# Mutating a minibinder against a cyanobacterial transcriptional regulator

The target is a transcriptional regulator containing an amidase domain, from Cyanophyceae.

Target sequence, possibly one domain of the protein: MRHLIVQLLEGMKTTGPVEQLYTDSFLNAVAVHLLKNHVACKRDIPDYDGGLSRYQLRRTIDYIRTHLDQDIKLADLAELLGMSQYYFCRLFRQSMGVPPYKYIIQQRVEQAKWLLRQPQKISIAAIALECGFANQSALNKHFRNLTGTTPNAYRKRL

Starting binder sequence: SEAEIRALERRLTELRAHLRELQAENAARRRSGLGPLPNNDPIPPTPDSTAALIEDVQERYDDARD

Backbone model:
């Protein structure tokens, strides 16, 4: 690991700064990931009947958070943890009390609330796309279902 | 899209048929004094894991329909 990092940093002097930035960001993400995995593995008490482990849950939630504005496939979440989609859904449901898709929608609505609080009045349509909804209509539907009000009304009461 | 909705409908239909088969197998196993299908085997699905997947696919279908 250290030798690879040093060689990539020296390559910075012989290649463009954009390529070094991508390389450094990737290596930093890998290092953080390995450290998190190492700590969680040493504490591992696997109990799939009791839901996802603390490590598995943290990995799943982190993946969802960083990809919230994108299509999050069930296959990607299951593969992240090395299990079938069937098992992942069961364990996630046990841990979180809701299916993965419903959790993703809940997180997207929470992100929309945060954006609605910003001093810059971002349009509701733009907020919907930023949060990973297909359109404003999808945001309005889920926002109302989860909060009892529309995004526009929510912003007016801030 | 229409194509996504039809794909999700087909998947739900297939999963529900599979769930009925697995539930029937567990019922037969109970009558014979055998335990239910294992829940921690990553290869074969179980009624519990199949029902959990159906729940997620159903949420996606309901959202896509509207």
């Amino acid at each position: 690991m250290r030798h690879l990092i040093v060689q990539l940093l020296e390559g910075m002097k012989t290649t463009g700064p954009v390529e070094q930035l991508y390389t450094d960001s990737f290596l930093n993400a890998v290092a953080v990931h390995l450290l998190k995995n190492h700590v969680a593995c040493k504490r591992d008490i696997p109990d799939y009947d009791g839901g996802l482990s603390r490590y598995q849950l943290r990995r799943t939630i982190d993946y969802i958070r960083t990809h919230l504005d994108q299509d999050i496939k069930l296959a990607d979440l299951a593969e992240l943890l090395g299990m079938s989609q069937y098992y992942f859904c069961r364990l996630f449901r046990q841990s979180m009390g809701v299916p993965p898709y419903k959790y993703i929608i809940q997180q997207r609505v929470e992100q929309a609330k945060w954006l609605l609080r910003q001093p810059q009045k971002i349009s509701i349509a733009a907020i919907a796309l930023e949060c990973g909804f297909a359109n404003q209509s999808a945001l309005n539907k889920h926002f109302r279902n989860l909060t009892g009000t529309t995004p526009n009304a929510y912003r007016k009461r801030l | 899209s229409e194509a996504e909705i039809r794909a999700l409908e087909r998947r739900l239909t297939e999963l529900r048929a599979h769930l009925r088969e697995l539930q029937a197998e567990n019922a037969a196993r109970r009558r014979s004094g055998l335990g239910p299908l294992p829940n921690n085997d990553p290869i074969p699905p179980t009624p519990d894991s199949t029902a959990a997947l159906i729940e997620d696919v159903q949420e996606r279908y309901d959202d896509a329909r509207d």

All structures and effects described here are computed predictions, not experimental measurements.

## Arg11 to Met and Arg60 to Asn

Binder Arg11 lies in helix 1 and Arg60 in helix 2. Neither has assignable contacts, because the starting design, our first incumbent, has no reliable placement on the target. In this variant, the binder's predicted hold is weaker. Two positive charges are gone, but the placement stays uncertain and neither mutation can be singled out.

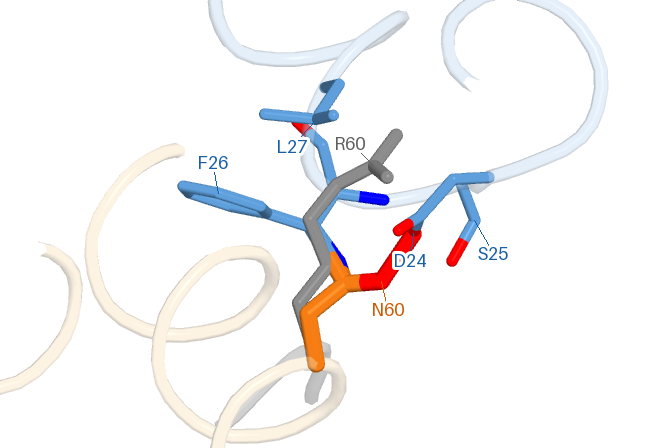
Arg60 to Asn near target Asp24, Ser25, Phe26 and Leu27, with the old side chain gray, the new one orange and target residues blue. Dashes in these pictures mark polar contacts in a single prediction; the text goes by what most predictions agree on, which may be fewer bonds.

## Pro44 to Leu

Binder Pro44 sits in the loop between the helices, with no known partner. The mutation is predicted to reduce affinity. Leucine frees the backbone and adds hydrophobic surface, but no dependable binding mode emerges to explain the loss.

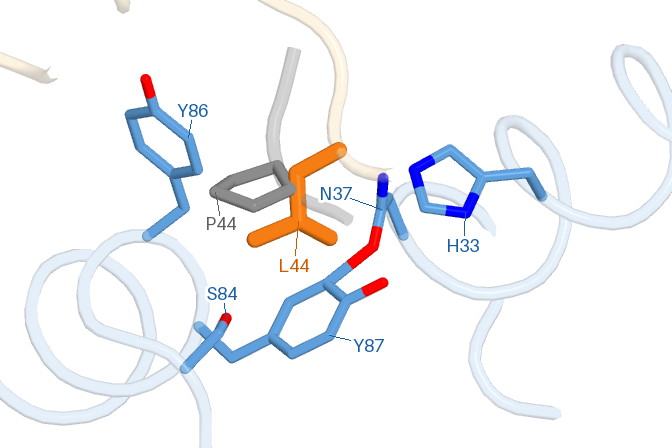
Pro44 to Leu, with target His33, Asn37, Ser84, Tyr86 and Tyr87.

## Leu53 to Lys

Binder Leu53, in helix 2, also lacks assignable contacts. After this mutation, the binder is expected to hold on more loosely than the incumbent. The placement remains unresolved, though a charge may be costly where a hydrophobic side chain could pack.

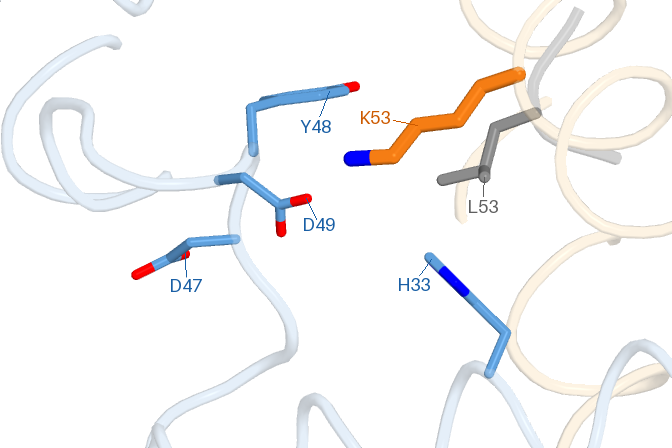
Leu53 to Lys, with target His33, Asp47, Tyr48 and Asp49.

## Glu55 to Lys and Glu59 to Leu

These binder glutamates lie one turn apart in helix 2, their partners unknown. For predicted binding, the pair of mutations is detrimental. One reverses a charge and the other removes one, and without a trustworthy structure their effects cannot be separated.

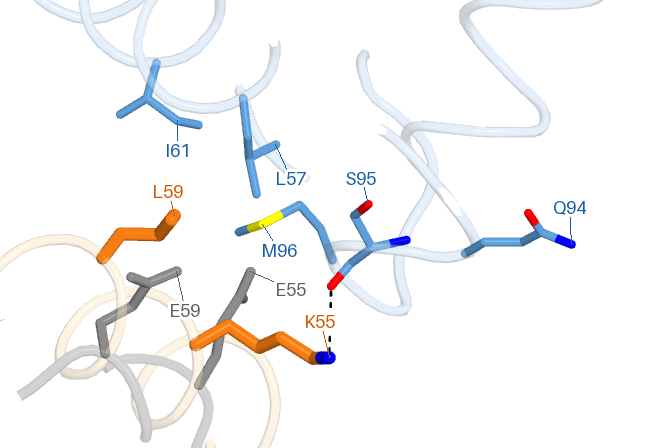
Glu55 to Lys and Glu59 to Leu, with target Leu57, Ile61, Gln94, Ser95 and Met96.

## Asp56 to Leu and Asp63 to Glu

Neither of these helix 2 aspartates has an established target partner. In this variant, the binder's modelled hold is weaker. One acid becomes hydrophobic and the other lengthens, but no contacts are certain enough to show why that hurts.

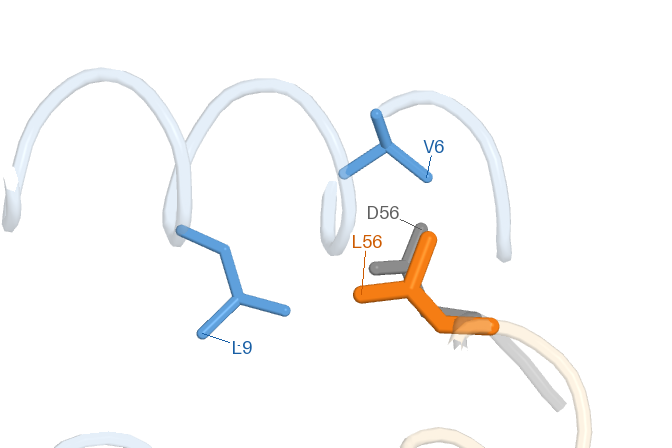
Asp56 to Leu, with target Val6 and Leu9.

## Arg60 to Gly

Binder Arg60, still without defined contacts, now changes alone. The mutation is predicted to lower affinity. Docking remains uncertain, but glycine removes the side chain and tends to destabilize helices, and either could contribute.

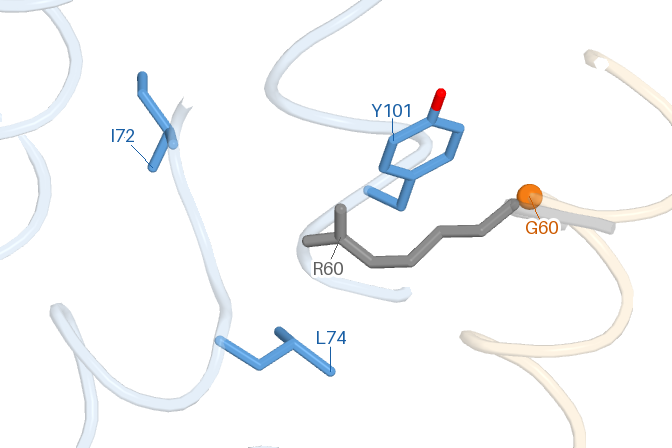
Arg60 to Gly, with target Ile72, Leu74 and Tyr101.

## Ser49 to Tyr

Binder Ser49, near the start of helix 2, has no identifiable partner. After this mutation, the binder is expected to hold on about as tightly as the incumbent. The added ring produces no settled binding mode, so the starting design stays.

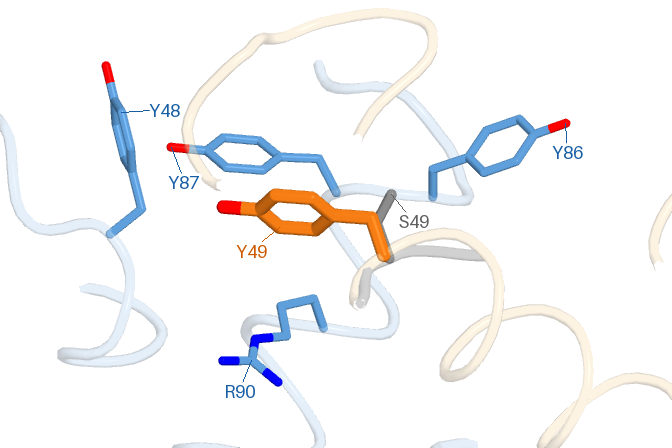
Ser49 to Tyr, with target Tyr48, Tyr86, Tyr87 and Arg90.

## Arg11 to Tyr and Pro44 to Leu

This variant combines mutations in the binder's first helix and loop, where the old residues have no assignable contacts. For predicted binding, the pair is beneficial, and both mutations enter the new incumbent.

Neither new residue touches the target consistently, so contacts do not explain the gain. Leu44 alone was unfavorable, which suggests that Tyr11 matters, either by itself or in combination, but Tyr11 is never tested alone.

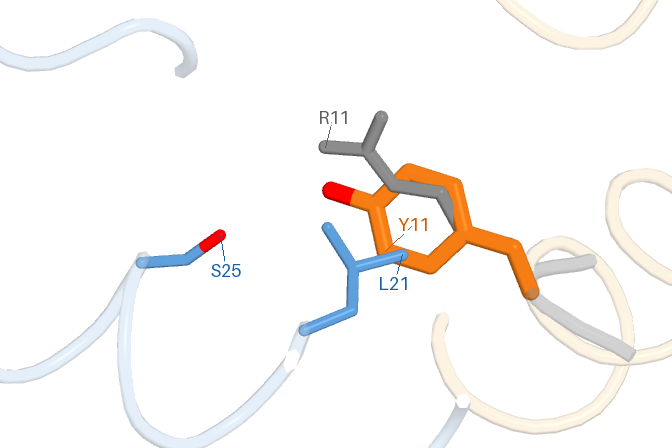
Arg11 to Tyr, with target Leu21 and Ser25.

## Thr50 to Ser

Binder Thr50, in helix 2, packs against target Tyr86. In the serine variant, the predicted hold is stronger, and Ser50 is carried forward.

Serine still touches Tyr86, but the binder repositions. Its Ala7 and Leu8 now meet target Leu21, and its Tyr11 meets target Asp24. Losing a methyl group may let the binder settle differently against the tyrosine ring.

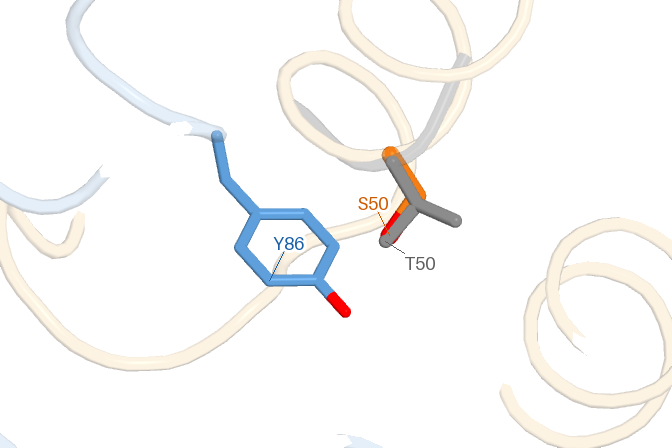
Thr50 to Ser, with target Tyr86.

## Glu4 to Ser

Binder Glu4, in helix 1, only grazes target Val18 and Leu21. The mutation is predicted to reduce affinity sharply. The binder no longer docks reliably, which such faint contacts do not explain. Glutamate may stabilize the start of the helix better than serine does.

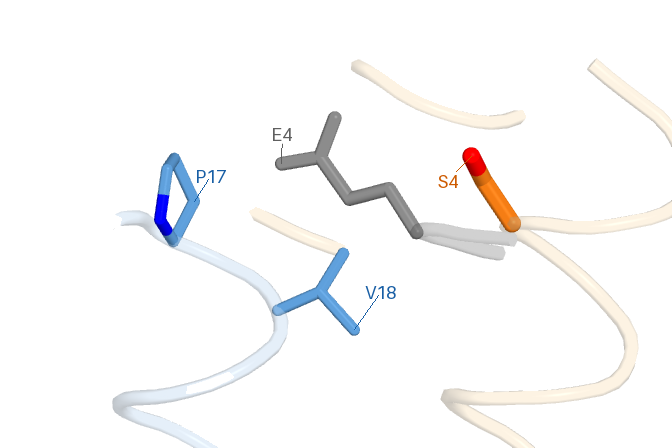
Glu4 to Ser, with target Pro17 and Val18.

## Leu44 to Gly and Asp63 to Glu

Binder Leu44 now rests against target Ala31, Leu34 and Leu35. Binder Asp63 hydrogen-bonds to target Tyr101 and His142, packs against Tyr101, and forms a salt bridge and a backbone hydrogen bond with Lys141. After these mutations, the binder is expected to hold on far more loosely than the incumbent.

The placement becomes uncertain. Glycine gives up hydrophobic packing, while glutamate's extra carbon could misalign a polar network, and either might account for the loss.

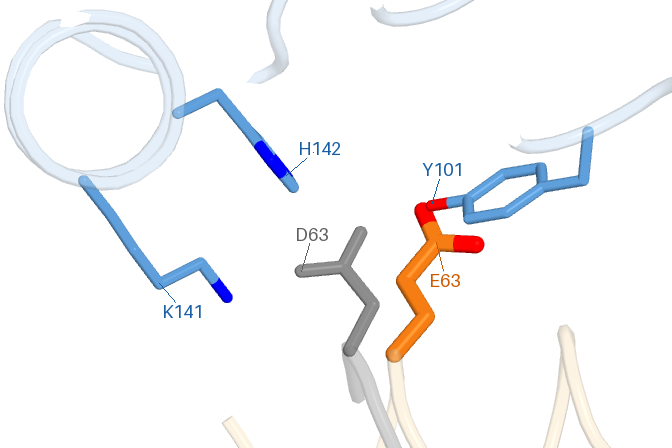
Asp63 to Glu, with target Tyr101, Lys141 and His142.

## Glu4 to Gln and Asp41 to Thr

Binder Glu4 brushes target Val18 and Leu21, while Asp41, in the binder's loop, forms a salt bridge with target Arg43. For predicted binding, the pair is strongly detrimental, and no reliable placement survives. Threonine cannot make that salt bridge, but both variants lacking Glu4 fare badly, so either lost charge could matter.

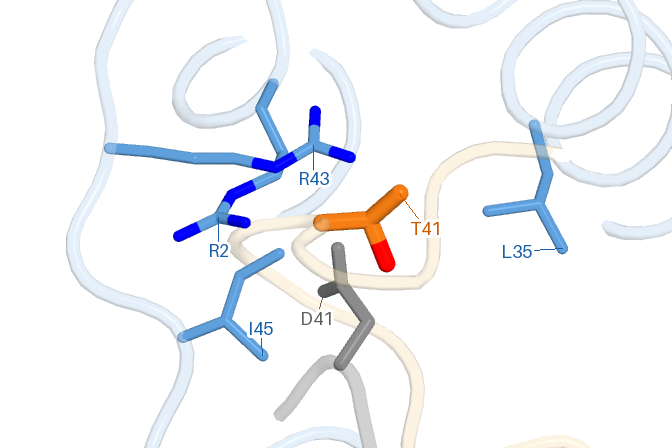
Asp41 to Thr, with target Arg2, Leu35, Arg43 and Ile45.

## Glu59 to Thr

Binder Glu59 makes only glancing contact with target Pro99, Tyr101 and Lys102. In the threonine variant, the modelled hold is weaker.

Thr59 packs against Tyr101, but the binder shifts. Its Ala7 and Tyr11 leave target Leu21, and Tyr11 also leaves Asp24. A short, branched side chain, which suits helices poorly, may offer too little in return.

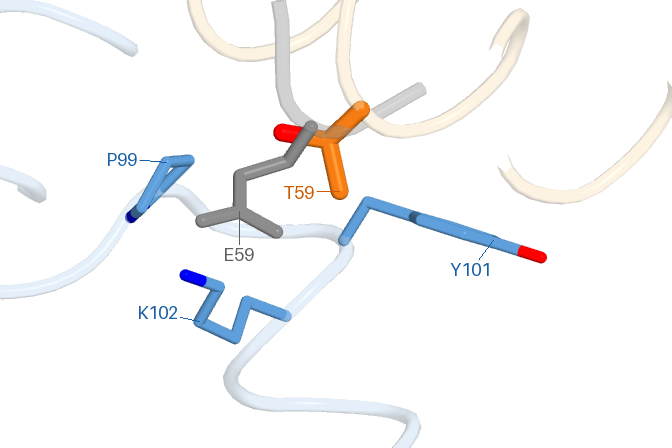
Glu59 to Thr, with target Pro99, Tyr101 and Lys102.

## Ala3 to Leu

Binder Ala3, in helix 1, lightly touches target Val18. The mutation is predicted to cut affinity substantially.

Leu3 finds no lasting partner, and the binder moves, separating its Ala7, Tyr11 and His18 from target Leu21, Asp24 and Asn28, respectively. The larger side chain may not fit the previous arrangement.

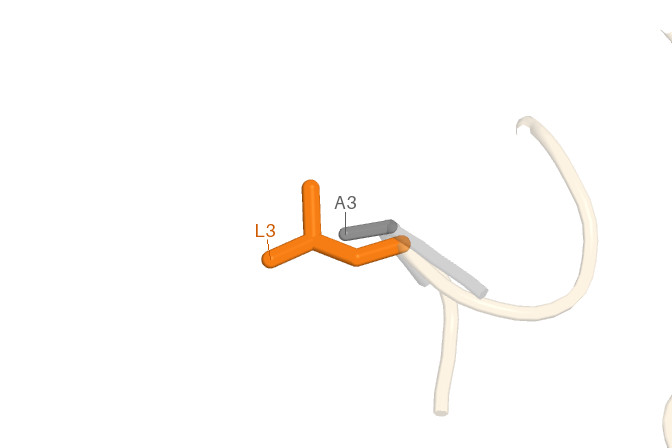
Ala3 to Leu, with no target residue close enough to be drawn.

## Ala3 to Ser and Thr46 to Ile

Binder Ala3 skims target Val18, and Thr46, in the binder's loop, skims target Leu35 and Arg90. After these mutations, the binder is expected to hold on much more loosely than the incumbent.

Its placement is no longer dependable, and the marginal contacts do not explain why. Serine is less helix-friendly than alanine, and isoleucine lacks threonine's hydroxyl, so either could disturb the binder's own shape.

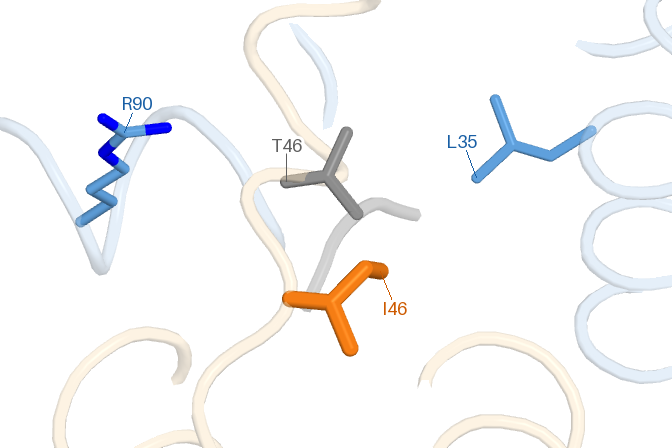
Thr46 to Ile, with target Leu35 and Arg90.

## Glu59 to Phe

Binder Glu59 still sits at the fringe of target Pro99, Tyr101 and Lys102. For predicted binding, phenylalanine is strongly beneficial, and this variant becomes the incumbent.

Phe59 packs against both Tyr101 and Lys102. Its broad ring plausibly covers the tyrosine and the lysine's hydrocarbon stem as threonine could not. The binder shifts, and its Ala7, Leu8 and Tyr11 lose target Leu21, so those contacts appear dispensable here.

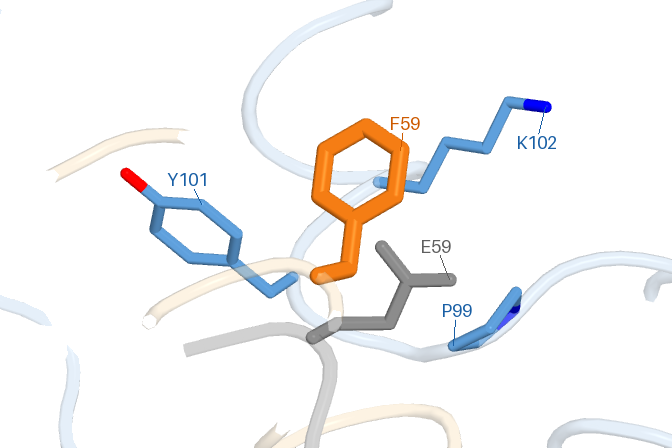
Glu59 to Phe, with target Pro99, Tyr101 and Lys102.

## Ile43 to Leu and Phe59 to Met

Binder Ile43, in the loop, makes a backbone hydrogen bond with target Ser84, while Phe59 lies against target Tyr101 and Lys102. In this variant, the predicted hold is far weaker.

Leu43 only brushes Ser84. Met59 touches Pro99 and Lys102 but not Tyr101, and binder Asp63 loses its backbone hydrogen bond with target Lys141. Both the loop and the helix seem less well seated, so neither mutation can take sole blame.

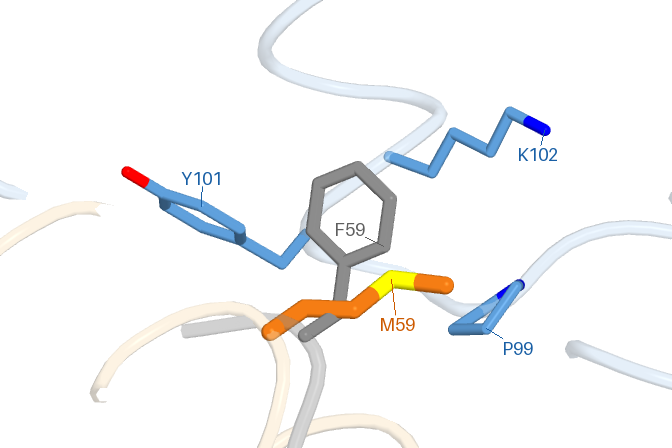
Phe59 to Met, with target Pro99, Tyr101 and Lys102.

## The final design

The best design carries Arg11 to Tyr, Pro44 to Leu, Thr50 to Ser and Glu59 to Phe. It is predicted to bind far better than the start, with a confidently modelled interface.

Final binder sequence: SEAEIRALERYLTELRAHLRELQAENAARRRSGLGPLPNNDPILPTPDSSAALIEDVQFRYDDARD

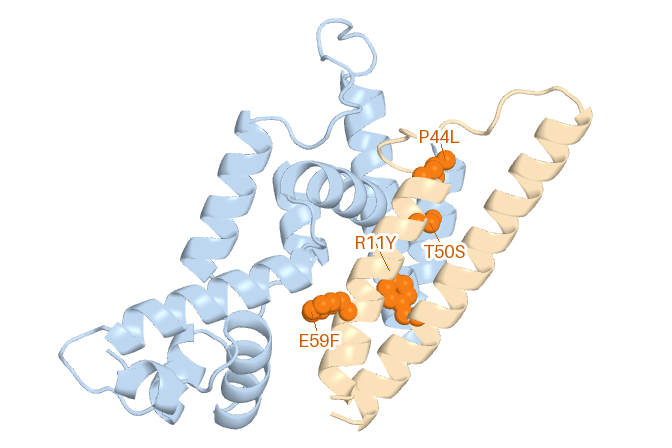
The final complex, with the target pale blue, the binder pale orange and the mutated side chains as orange spheres.

## What this target wants from a binder

The predictions favor an interface carried mainly by helix 2 and the preceding loop. Target Tyr86 is surrounded by binder Leu15, Pro45, Ser49, Ser50 and Leu53, a mix of hydrophobic and small side chains, with serine preferred over threonine at 50. In the loop, binder Pro42 and Ile43 make backbone hydrogen bonds with target Ser84, and Asn39 makes one with Arg90.

Along helix 2, the clearest preference is for an aromatic ring at binder position 59, against target Tyr101 and Lys102, with Arg60 also packing on Tyr101. Acids flank this patch. Binder Glu55 pairs with target Arg93, Asp56 hydrogen-bonds to the Tyr101 backbone, and Asp63 links Tyr101, Lys141 and His142. These acids were changed only in double mutants, so their individual worth is inferred.

The predictions disfavor lysine at binder position 53, threonine at 59 and glycine at 60. They also argue for keeping Ala3 and Glu4: although these residues hardly touch the target, every variant that replaces either is expected to bind far more weakly.